# A nanobody against bacterial peptide deformylase

The surface this nanobody covers on bacterial peptide deformylase is a patchwork of loops, strands and helices, with acidic side chains lying beside nonpolar ones. All structures and binding outcomes here come from computation, not experiment.

Target sequence: MALLPIVIYPDPRLEQVSEPVTDINDEIRTLVADMVETLYASDGVGLAAVQIGALKRIFVLDPTFAGGTKTDPALVFINPEIVFTEGKIKEEEGCLSLPGVFIPVERFAKSRVRATNLAGETFELEGTGLLSRAFQHELDHLDGNLTIMKIGGIRRRLALRKLRTPEEEE

Starting nanobody: QVQLQESGGGLVQAGGSLRLSCAASGTNIENSFDGWYRQAPGKEREFVATITDDGNTNYADSVKGRFTISRDNAKNTVYLQMNSLKPEDTAVYYCAVVSGQGDFRLYWGQGTQVTVSS

A model of the two together, with the target as the first chain:
């Protein structure tokens, strides 16, 4: 298990479509373990595999985000897809790969994800509000989409200037 | 920026009750997951209770039936009602908020001490 650096925009991997997992083998189990370790070491409650440099269709969520405890396993979503959506909600979102940047994003207020767990079992999980937004946010990462791509023109350039440390103002 | 301030801790006899409060600023708790965690000396921080943005609650087995999490959206405040307290409940209690406003992050308060004497 290793703590891996978070991939930061504009690294081109963040804009690539992640590949489906076809075999849940020891390489995938190691990747998920690295993702979970990296997630717990960060301030975030969700992480897509591409954010640690792996172009696999996997994201993980902190168990407390879904009502569990720190002693519960992280929620693992292999080959996730959204199979139901309802309603609308618009709130600011941040991102581990866009430090210091916050973008208002419209999401479905309710969504249901179908995915495979590490045991190879298909499951569905429905979320509302923050959990629904998290599903859509992490799935966007797997499609090469970042929140910054939802704004353009001068707003995008201003947001990008805030990216990085506070000492880089230009 | 999200800031959390806990209050309501103190010293109490076993079997007694306390109510902890967590006042939030910089986020609306109605749009967040809110929780209480605790840390006893020499132990890792452990989950106590959560309430989701749609009002669903979850509790650690050790406190179920004794503790109740709630929130008052008008006061932007999360509560933990602790009844039938035991010496094993002695810990620093932390408020936590998971907020998509500002960065899909888990934010922590500074903690409030609860001491239950036998």
């Amino acid at each position: 298990m290793a703590l891996l650096p978070i991939v930061i925009y504009p690294d081109p991997r963040l804009e690539q479509v992640s590949e489906p997992v076809t075999d849940i083998n020891d390489e995938i189990r190691t990747l998920v373990a690295d993702m979970v370790e990296t997630l717990y070491a960060s301030d975030g409650v969700g992480l897509a595999a591409v954010q640690i440099g792996a172009l696999k269709r996997i994201f993980v969520l902190d168990p407390t985000f879904a009502g569990g405890t720190k002693t519960d396993p992280a929620l693992v979503f292999i080959n996730p897809e959204i199979v139901f959506t309802e309603g609308k909600i618009k709130e600011e979102e941040g991102c581990l790969s866009l430090p210091g940047v916050f973008i208002p994003v419209e999401r479905f207020a309710k969504s249901r994800v179908r995915a495979t767990n590490l045991a190879g079992e298909t499951f569905e999980l429905e979320g509302t509000g923050l959990l629904s937004r998290a599903f859509q946010h992490e799935l966007d990462h797997l499609d090469g989409n970042l929140t910054i791509m939802k704004i353009g023109g001068i707003r995008r350039r201003l947001a990008l200037r805030k990216l990085r440390t506070p000492e880089e103002e230009e | 920026q999200v800031q959390l301030q806990e209050s309501g801790g103190g010293l109490v006899q076993a079997g007694g009750s306390l109510r902890l409060s967590c006042a939030a600023s910089g986020t609306n708790i109605e749009n967040s997951f809110d929780g209480w965690y605790r840390q006893a000396p020499g132990k890792e921080r452990e989950f106590v209770a959560t309430i989701t943005d749609d009002g669903n609650t979850n509790y650690a087995d050790s406190v179920k039936g004794r503790f109740t999490i709630s929130r008052d959206n008008a006061k932007n405040t999360v509560y933990l009602q602790m009844n039938s307290l035991k010496p094993e409940d002695t810990a620093v209690y932390y408020c936590a908020v998971v907020s998509g406003q500002g960065d899909f992050r888990l934010y922590w308060g500074q903690g409030t001490q609860v001491t239950v004497s036998s």

Numbering runs sequentially along each chain rather than following an antibody scheme. At the start, the binder's CDR1 meets target Phe65 and Glu91, and CDR2 meets target residues 128–130. CDR3 reaches target Asp43, Val45, Glu93, Gly94, Cys95 and the helix bearing Leu130, Arg133, Ala134 and His137.

Every substitution is in the binder. Each round is compared with the parent, the best design up to that point.

## Round 1: Asp103Gly

Q: What does Asp103Gly do in CDR3?

A: It is predicted to be beneficial, and the variant becomes the parent. Asp103 rested against target Gly94 and hydrogen-bonded to the backbone of target Cys95; glycine instead bonds backbone to backbone with Gly94. Binder Gln101 gains a hydrogen bond to target Glu92, while binder Arg105 loses its salt bridge to target Asp43. Glycine's flexibility may let the loop settle more comfortably.

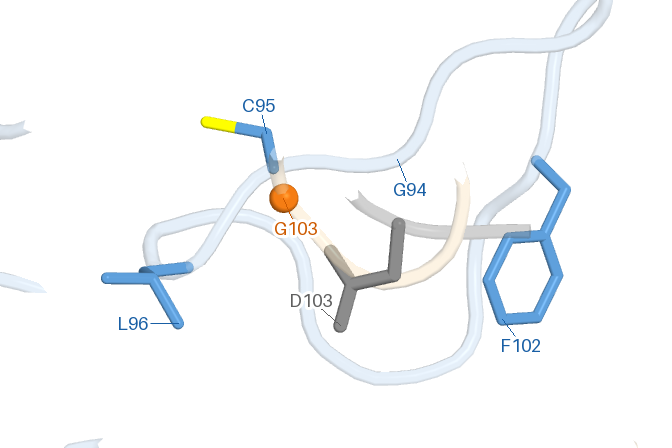
Asp103Gly near target Gly94, Cys95 and Leu96, with the old side chain gray, the new one orange and target residues blue. Throughout, dashed lines are the polar contacts of just the one model drawn; a bond that most other predictions lack is treated as absent in the text.

## Round 2: Gly103Val/Phe104Val

Q: How does CDR3 respond to Gly103Val/Phe104Val?

A: Computed binding goes down sharply, and the parent stays. Gly103 bonded to target Gly94, and Phe104 lay among target Glu93, Leu130, Arg133, Ala134 and His137. The variant cannot be placed reliably. Branched valine could restrict the backbone at 103 or leave a void at 104, but the effects cannot be separated.

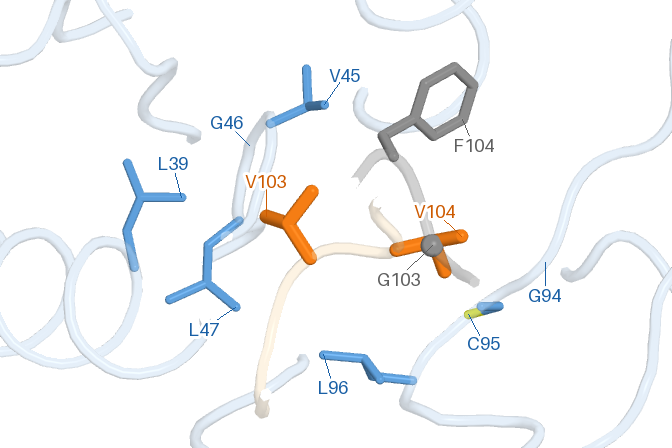
Gly103Val/Phe104Val near target Val45, Gly46, Gly94 and Cys95.

## Round 3: Val98Pro/Gly102Leu

Q: What follows from Val98Pro/Gly102Leu, also in CDR3?

A: The pair is computed to be strongly unfavorable and is dropped. Val98 sat against target Val45, Phe65 and Leu130, while binder Gly102 only grazed the target. No dependable bound structure emerges. Proline might distort the base of the loop, or leucine might crowd its tip.

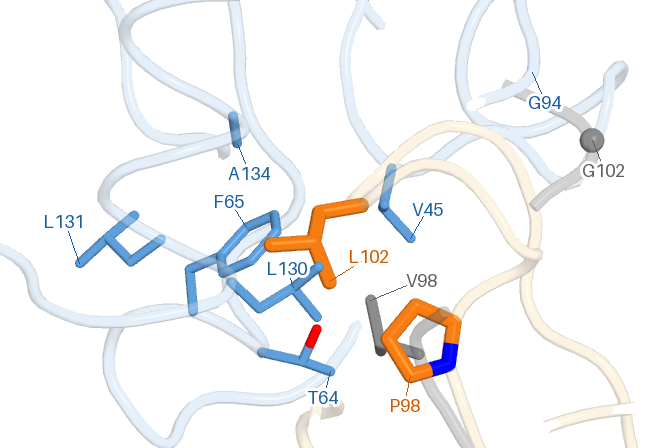
Val98Pro/Gly102Leu laid onto the parent's pose, near target Val45, Phe65, Gly94 and Leu130.

## Round 4: Asn58Glu

Q: What is the effect of Asn58Glu in CDR2?

A: It is predicted to be neutral, so the parent is unchanged. Asn58 brushed target Ala66 and Gly67, and glutamate finds no lasting partner, as might be expected at the rim of an interface. Binder Gly103 also loses its bond to target Gly94, without evident cost.

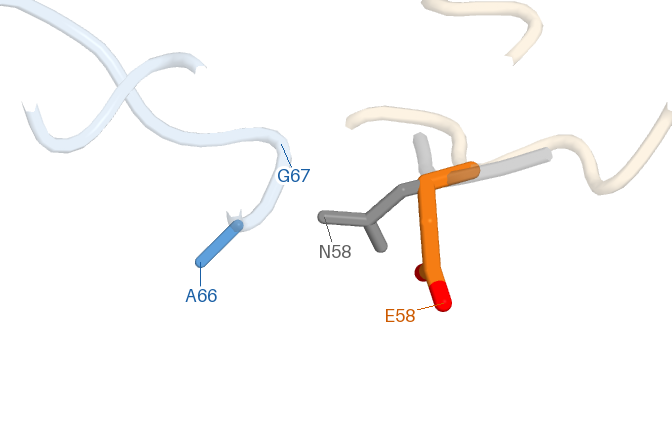
Asn58Glu beside target Ala66 and Gly67.

## Round 5: Gly100Ala

Q: What happens when Gly100Ala adds a methyl group to CDR3?

A: The modelled interaction gets stronger, and Ala100 joins the parent. The residue keeps its backbone hydrogen bond with target Gly94 and now also rests against target Glu93, although binder Gly103 loses its own bond to Gly94. The methyl probably fills a small gap and may steady the loop.

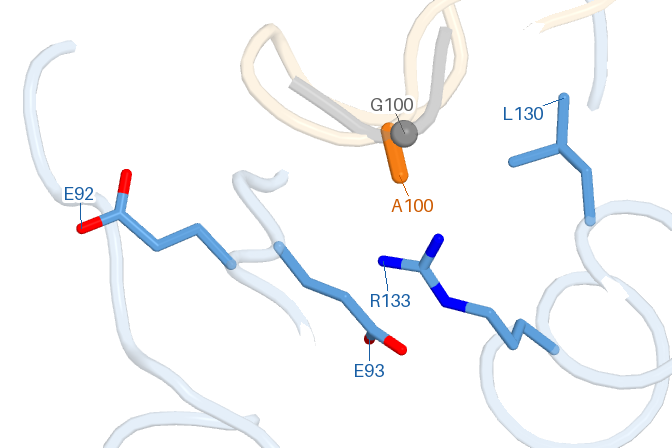
Gly100Ala near target Glu92, Glu93, Leu130 and Arg133.

## Round 6: Phe33Val/Leu106Phe

Q: How does Phe33Val/Leu106Phe, spanning CDR1 and CDR3, fare?

A: Computed binding stays about level, and the parent is retained. Phe33 lay against target Phe65 and Leu130, which valine scarcely reaches. Phe106 keeps leucine's backbone bond with target Asp43 and adds packing against target Asp43, Val45 and Asp62. A loss at one site may cancel a gain at the other.

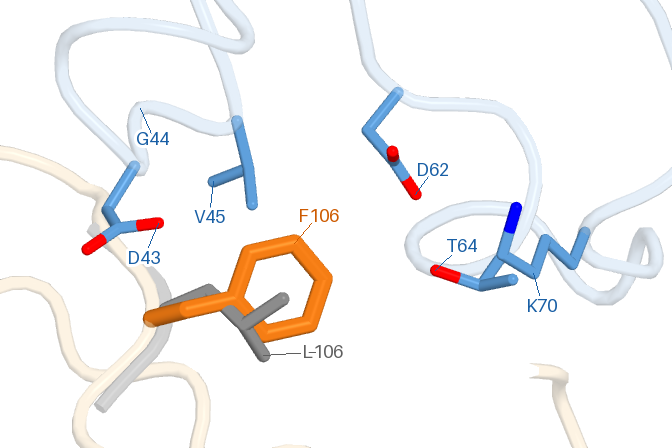
Leu106Phe near target Asp43, Val45 and Asp62.

## Round 7: Asp53Pro

Q: What does Asp53Pro do in CDR2?

A: Expected affinity is essentially unchanged, and proline is not adopted. Asp53 hydrogen-bonded to the backbone of target Leu130, whereas proline makes no persistent contact. Binder Asp54 also loses its bond to target Thr128. These bonds seem dispensable here, perhaps because water satisfies the same groups.

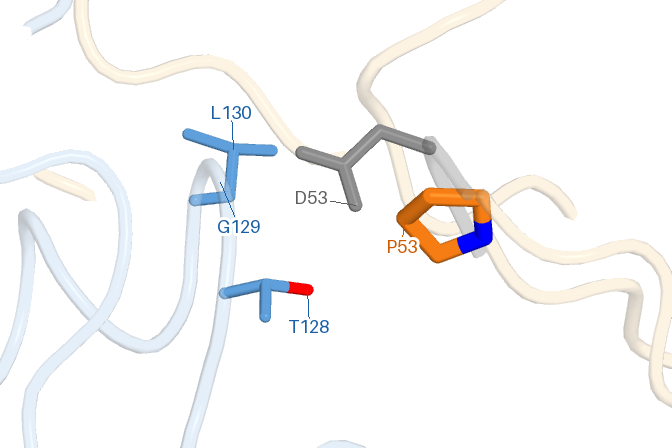
Asp53Pro near target Thr128, Gly129 and Leu130.

## Round 8: Asp53Glu

Q: And Asp53Glu at the same position?

A: This substitution is predicted to be deleterious, so Asp53 stays. Glutamate leans on target Gly129 but misses the bond to target Leu130, and binder Asn31 loses packing against target Glu91. Proline incurred both losses without a penalty, so they cannot be the whole explanation. The longer charged side chain may simply fit poorly.

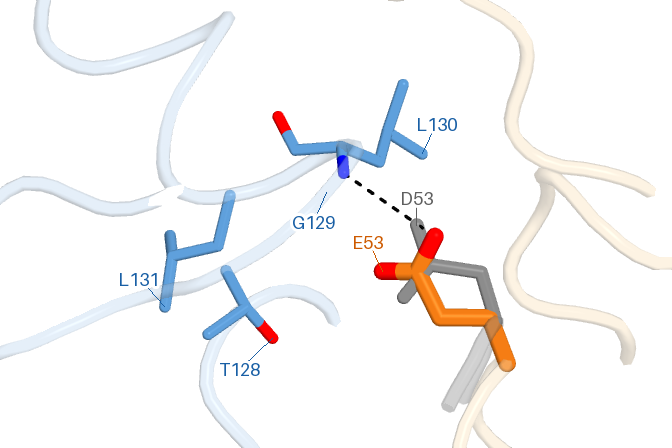
Asp53Glu near target Thr128, Gly129, Leu130 and Leu131.

## Round 9: Leu106Phe

Q: What does Leu106Phe do on its own?

A: It is expected to enhance affinity and enters the parent. The ring again adds packing against target Asp43, Val45 and Asp62 while preserving the backbone bond. Elsewhere, binder Phe47 meets target Thr64 and binder Arg105 regains its salt bridge, though binder Asn31 lets go of target Glu91. A broad ring appears to cover this patch better than leucine, which suggests Phe33Val offset the benefit in round 6.

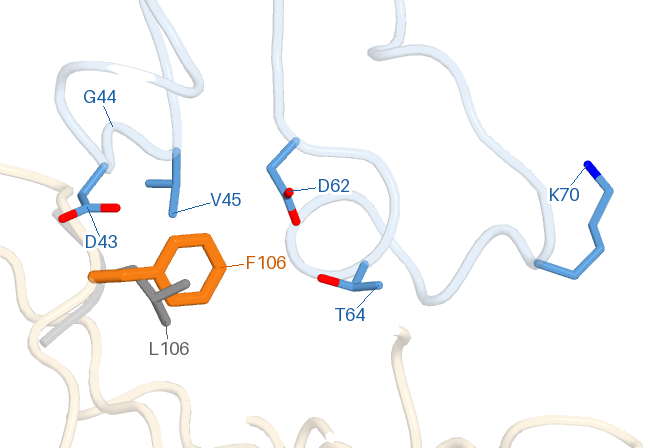
Leu106Phe alone, near target Asp43, Val45, Asp62 and Thr64.

## Round 10: Phe106Gly

Q: What happens when Phe106Gly removes that side chain?

A: The modelled interaction gets weaker, and Phe106 is kept. The backbone bond with target Asp43 survives, but the ring's packing disappears. Binder Phe33, Tyr37 and Phe47 also lose contact with target Thr64. The side chain thus seems to contribute something the backbone cannot supply.

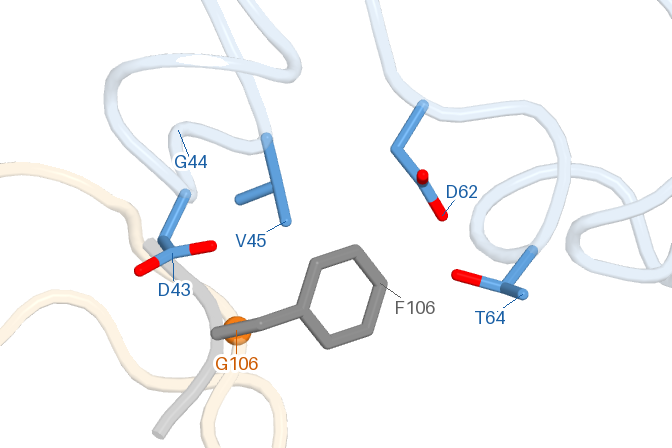
Phe106Gly near target Asp43, Val45, Asp62 and Thr64.

## Round 11: Phe33Ile/Asp53Ser

Q: What comes of Phe33Ile/Asp53Ser in CDR1 and CDR2?

A: The pair is predicted to be neutral and is not carried forward. Isoleucine covers target Thr64 and Phe65, as phenylalanine did, and also reaches target Leu130. Serine gives up aspartate's hydrogen bond and packing at target Gly129 and Leu130. A sizeable aliphatic residue may suffice at 33, although opposing effects could be hidden.

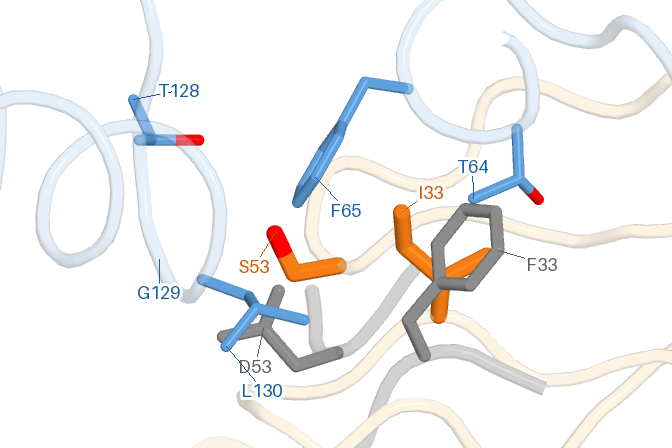
Phe33Ile/Asp53Ser near target Thr64, Phe65, Thr128 and Leu130.

## Round 12: Asp54Glu/Gly102Trp

Q: How does Asp54Glu/Gly102Trp, in CDR2 and CDR3, compare?

A: The combination is computed to be favorable and becomes the parent. Glu54 keeps the hydrogen bond to target Thr128, packs against it, and reaches the backbone of target Gly129. Binder Trp102 lies against the target's Phe102, where glycine had no stable contact. Longer reach and aromatic packing are both plausible causes, and neither is tested alone.

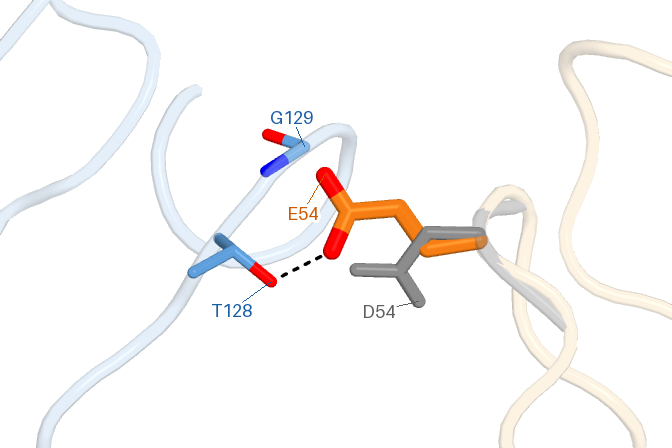
Asp54Glu beside target Thr128 and Gly129.

## Round 13: Phe33Gly

Q: What is the result of Phe33Gly in CDR1?

A: It is expected to reduce affinity greatly, and the parent stands. The ring covered target Thr64 and Phe65, whereas glycine only skims target Leu130. Together with the valine and isoleucine variants, this suggests that position 33 needs enough nonpolar bulk to reach target Phe65.

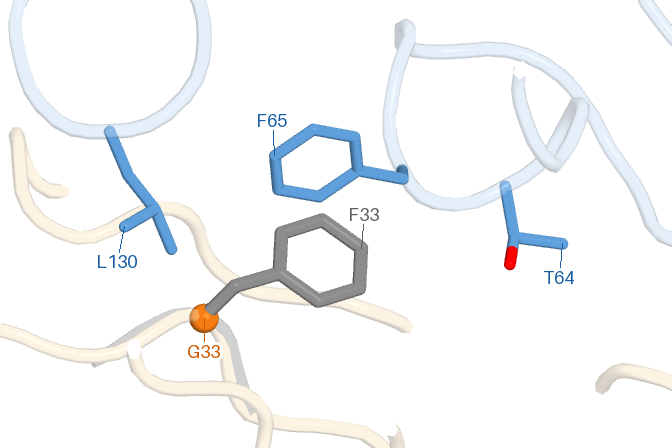
Phe33Gly near target Thr64, Phe65 and Leu130.

## Round 14: Phe106Trp

Q: What does the larger ring of Phe106Trp do?

A: Computed binding goes down, so phenylalanine remains. Tryptophan keeps the contacts with target Asp43 and Val45 and exchanges packing against target Asp62 for a hydrogen bond. However, binder Val98 loses contact with target Phe65, and binder Trp108 loses its bond to target Asp43. The extra bulk probably displaces these neighbors.

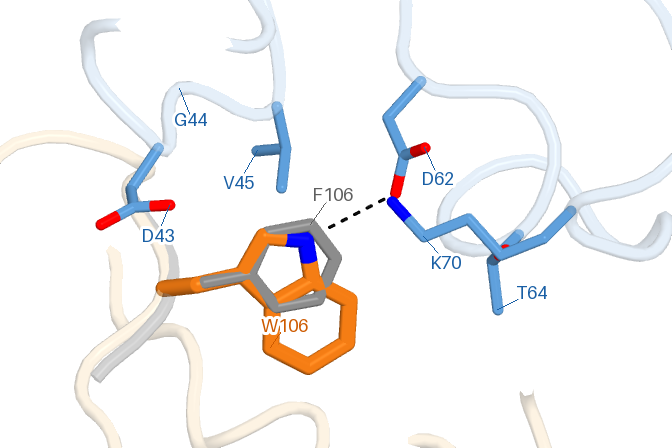
Phe106Trp near target Asp43, Val45 and Asp62.

## Round 15: Phe104Tyr

Q: How does the hydroxyl added by Phe104Tyr affect CDR3?

A: The modelled interaction holds steady, and the parent keeps Phe104. Tyrosine preserves the ring's packing and the backbone bond with target Val45, and adds a hydrogen bond to target Glu93. That bond may only repay the cost of stripping water from the hydroxyl.

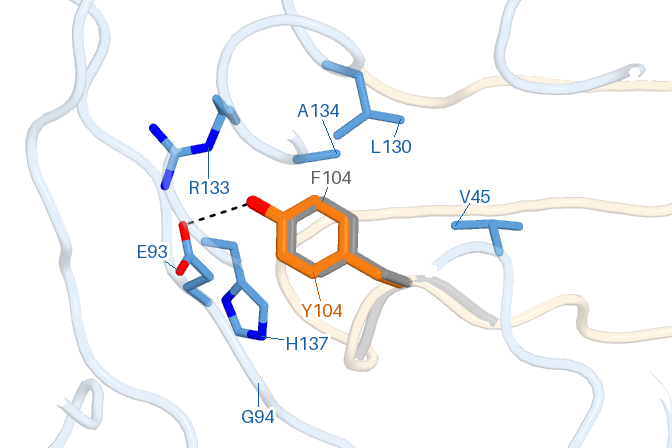
Phe104Tyr among target Glu93, Leu130, Arg133, Ala134 and His137.

## Round 16: Phe104Met

Q: What happens with Phe104Met?

A: It is predicted to be highly deleterious and is set aside. Methionine keeps the backbone bond and touches target Val45 and Ala134, but loses target Glu93, Leu130, Arg133 and His137. Binder Glu54, Val98 and Gln101 each lose a contact too. A slender, flexible chain apparently cannot fill this pocket as a flat ring does.

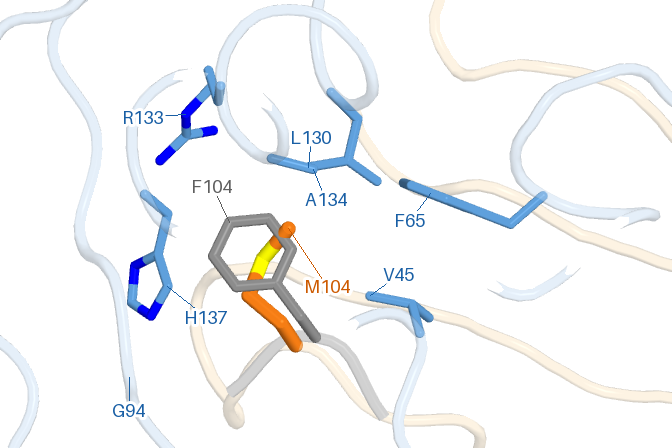
Phe104Met among target Val45, Leu130, Arg133, Ala134 and His137.

## The best design

The round 12 design, Asp54Glu/Gly100Ala/Gly102Trp/Asp103Gly/Leu106Phe, is the best overall. Its predicted binding is far stronger than that of the starting nanobody, and its interface is modelled with confidence.

Final sequence: QVQLQESGGGLVQAGGSLRLSCAASGTNIENSFDGWYRQAPGKEREFVATITDEGNTNYADSVKGRFTISRDNAKNTVYLQMNSLKPEDTAVYYCAVVSAQWGFRFYWGQGTQVTVSS

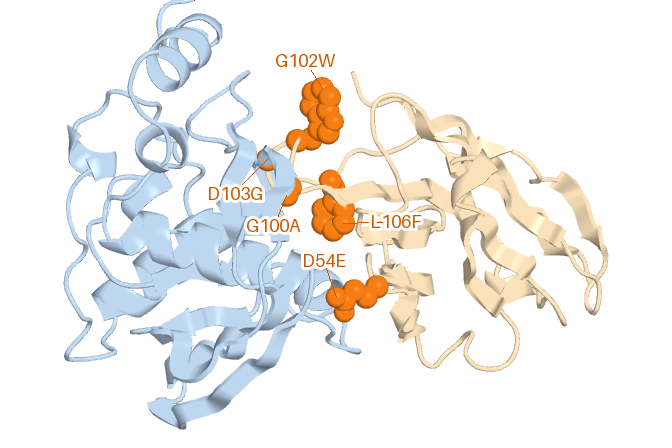
The final complex, with the target pale blue, the binder pale orange and side chains that differ from the start shown as orange spheres.

## What this target wants from a binder

The predictions favor well-fitted nonpolar side chains at three binder positions. Position 104 calls for phenylalanine or tyrosine in the pocket lined by target Glu93, Leu130, Arg133, Ala134 and His137. Position 106 does best with phenylalanine over target Asp43, Val45 and Asp62. Position 33 needs bulk against target Thr64 and Phe65, from phenylalanine or possibly isoleucine.

Near target Glu93 and Gly94, the models prefer small binder residues: alanine at 100 and glycine at 103. Binder Glu54 and Trp102 are favored as a pair, while positions 53 and 58 tolerate some change.

The predictions argue against glycine at binder positions 33 and 106, tryptophan at 106, methionine at 104 and glutamate at 53, and against the pairs Gly103Val/Phe104Val and Val98Pro/Gly102Leu. An added hydrogen bond does not by itself ensure better computed binding; the size and shape of the side chain appear to matter more.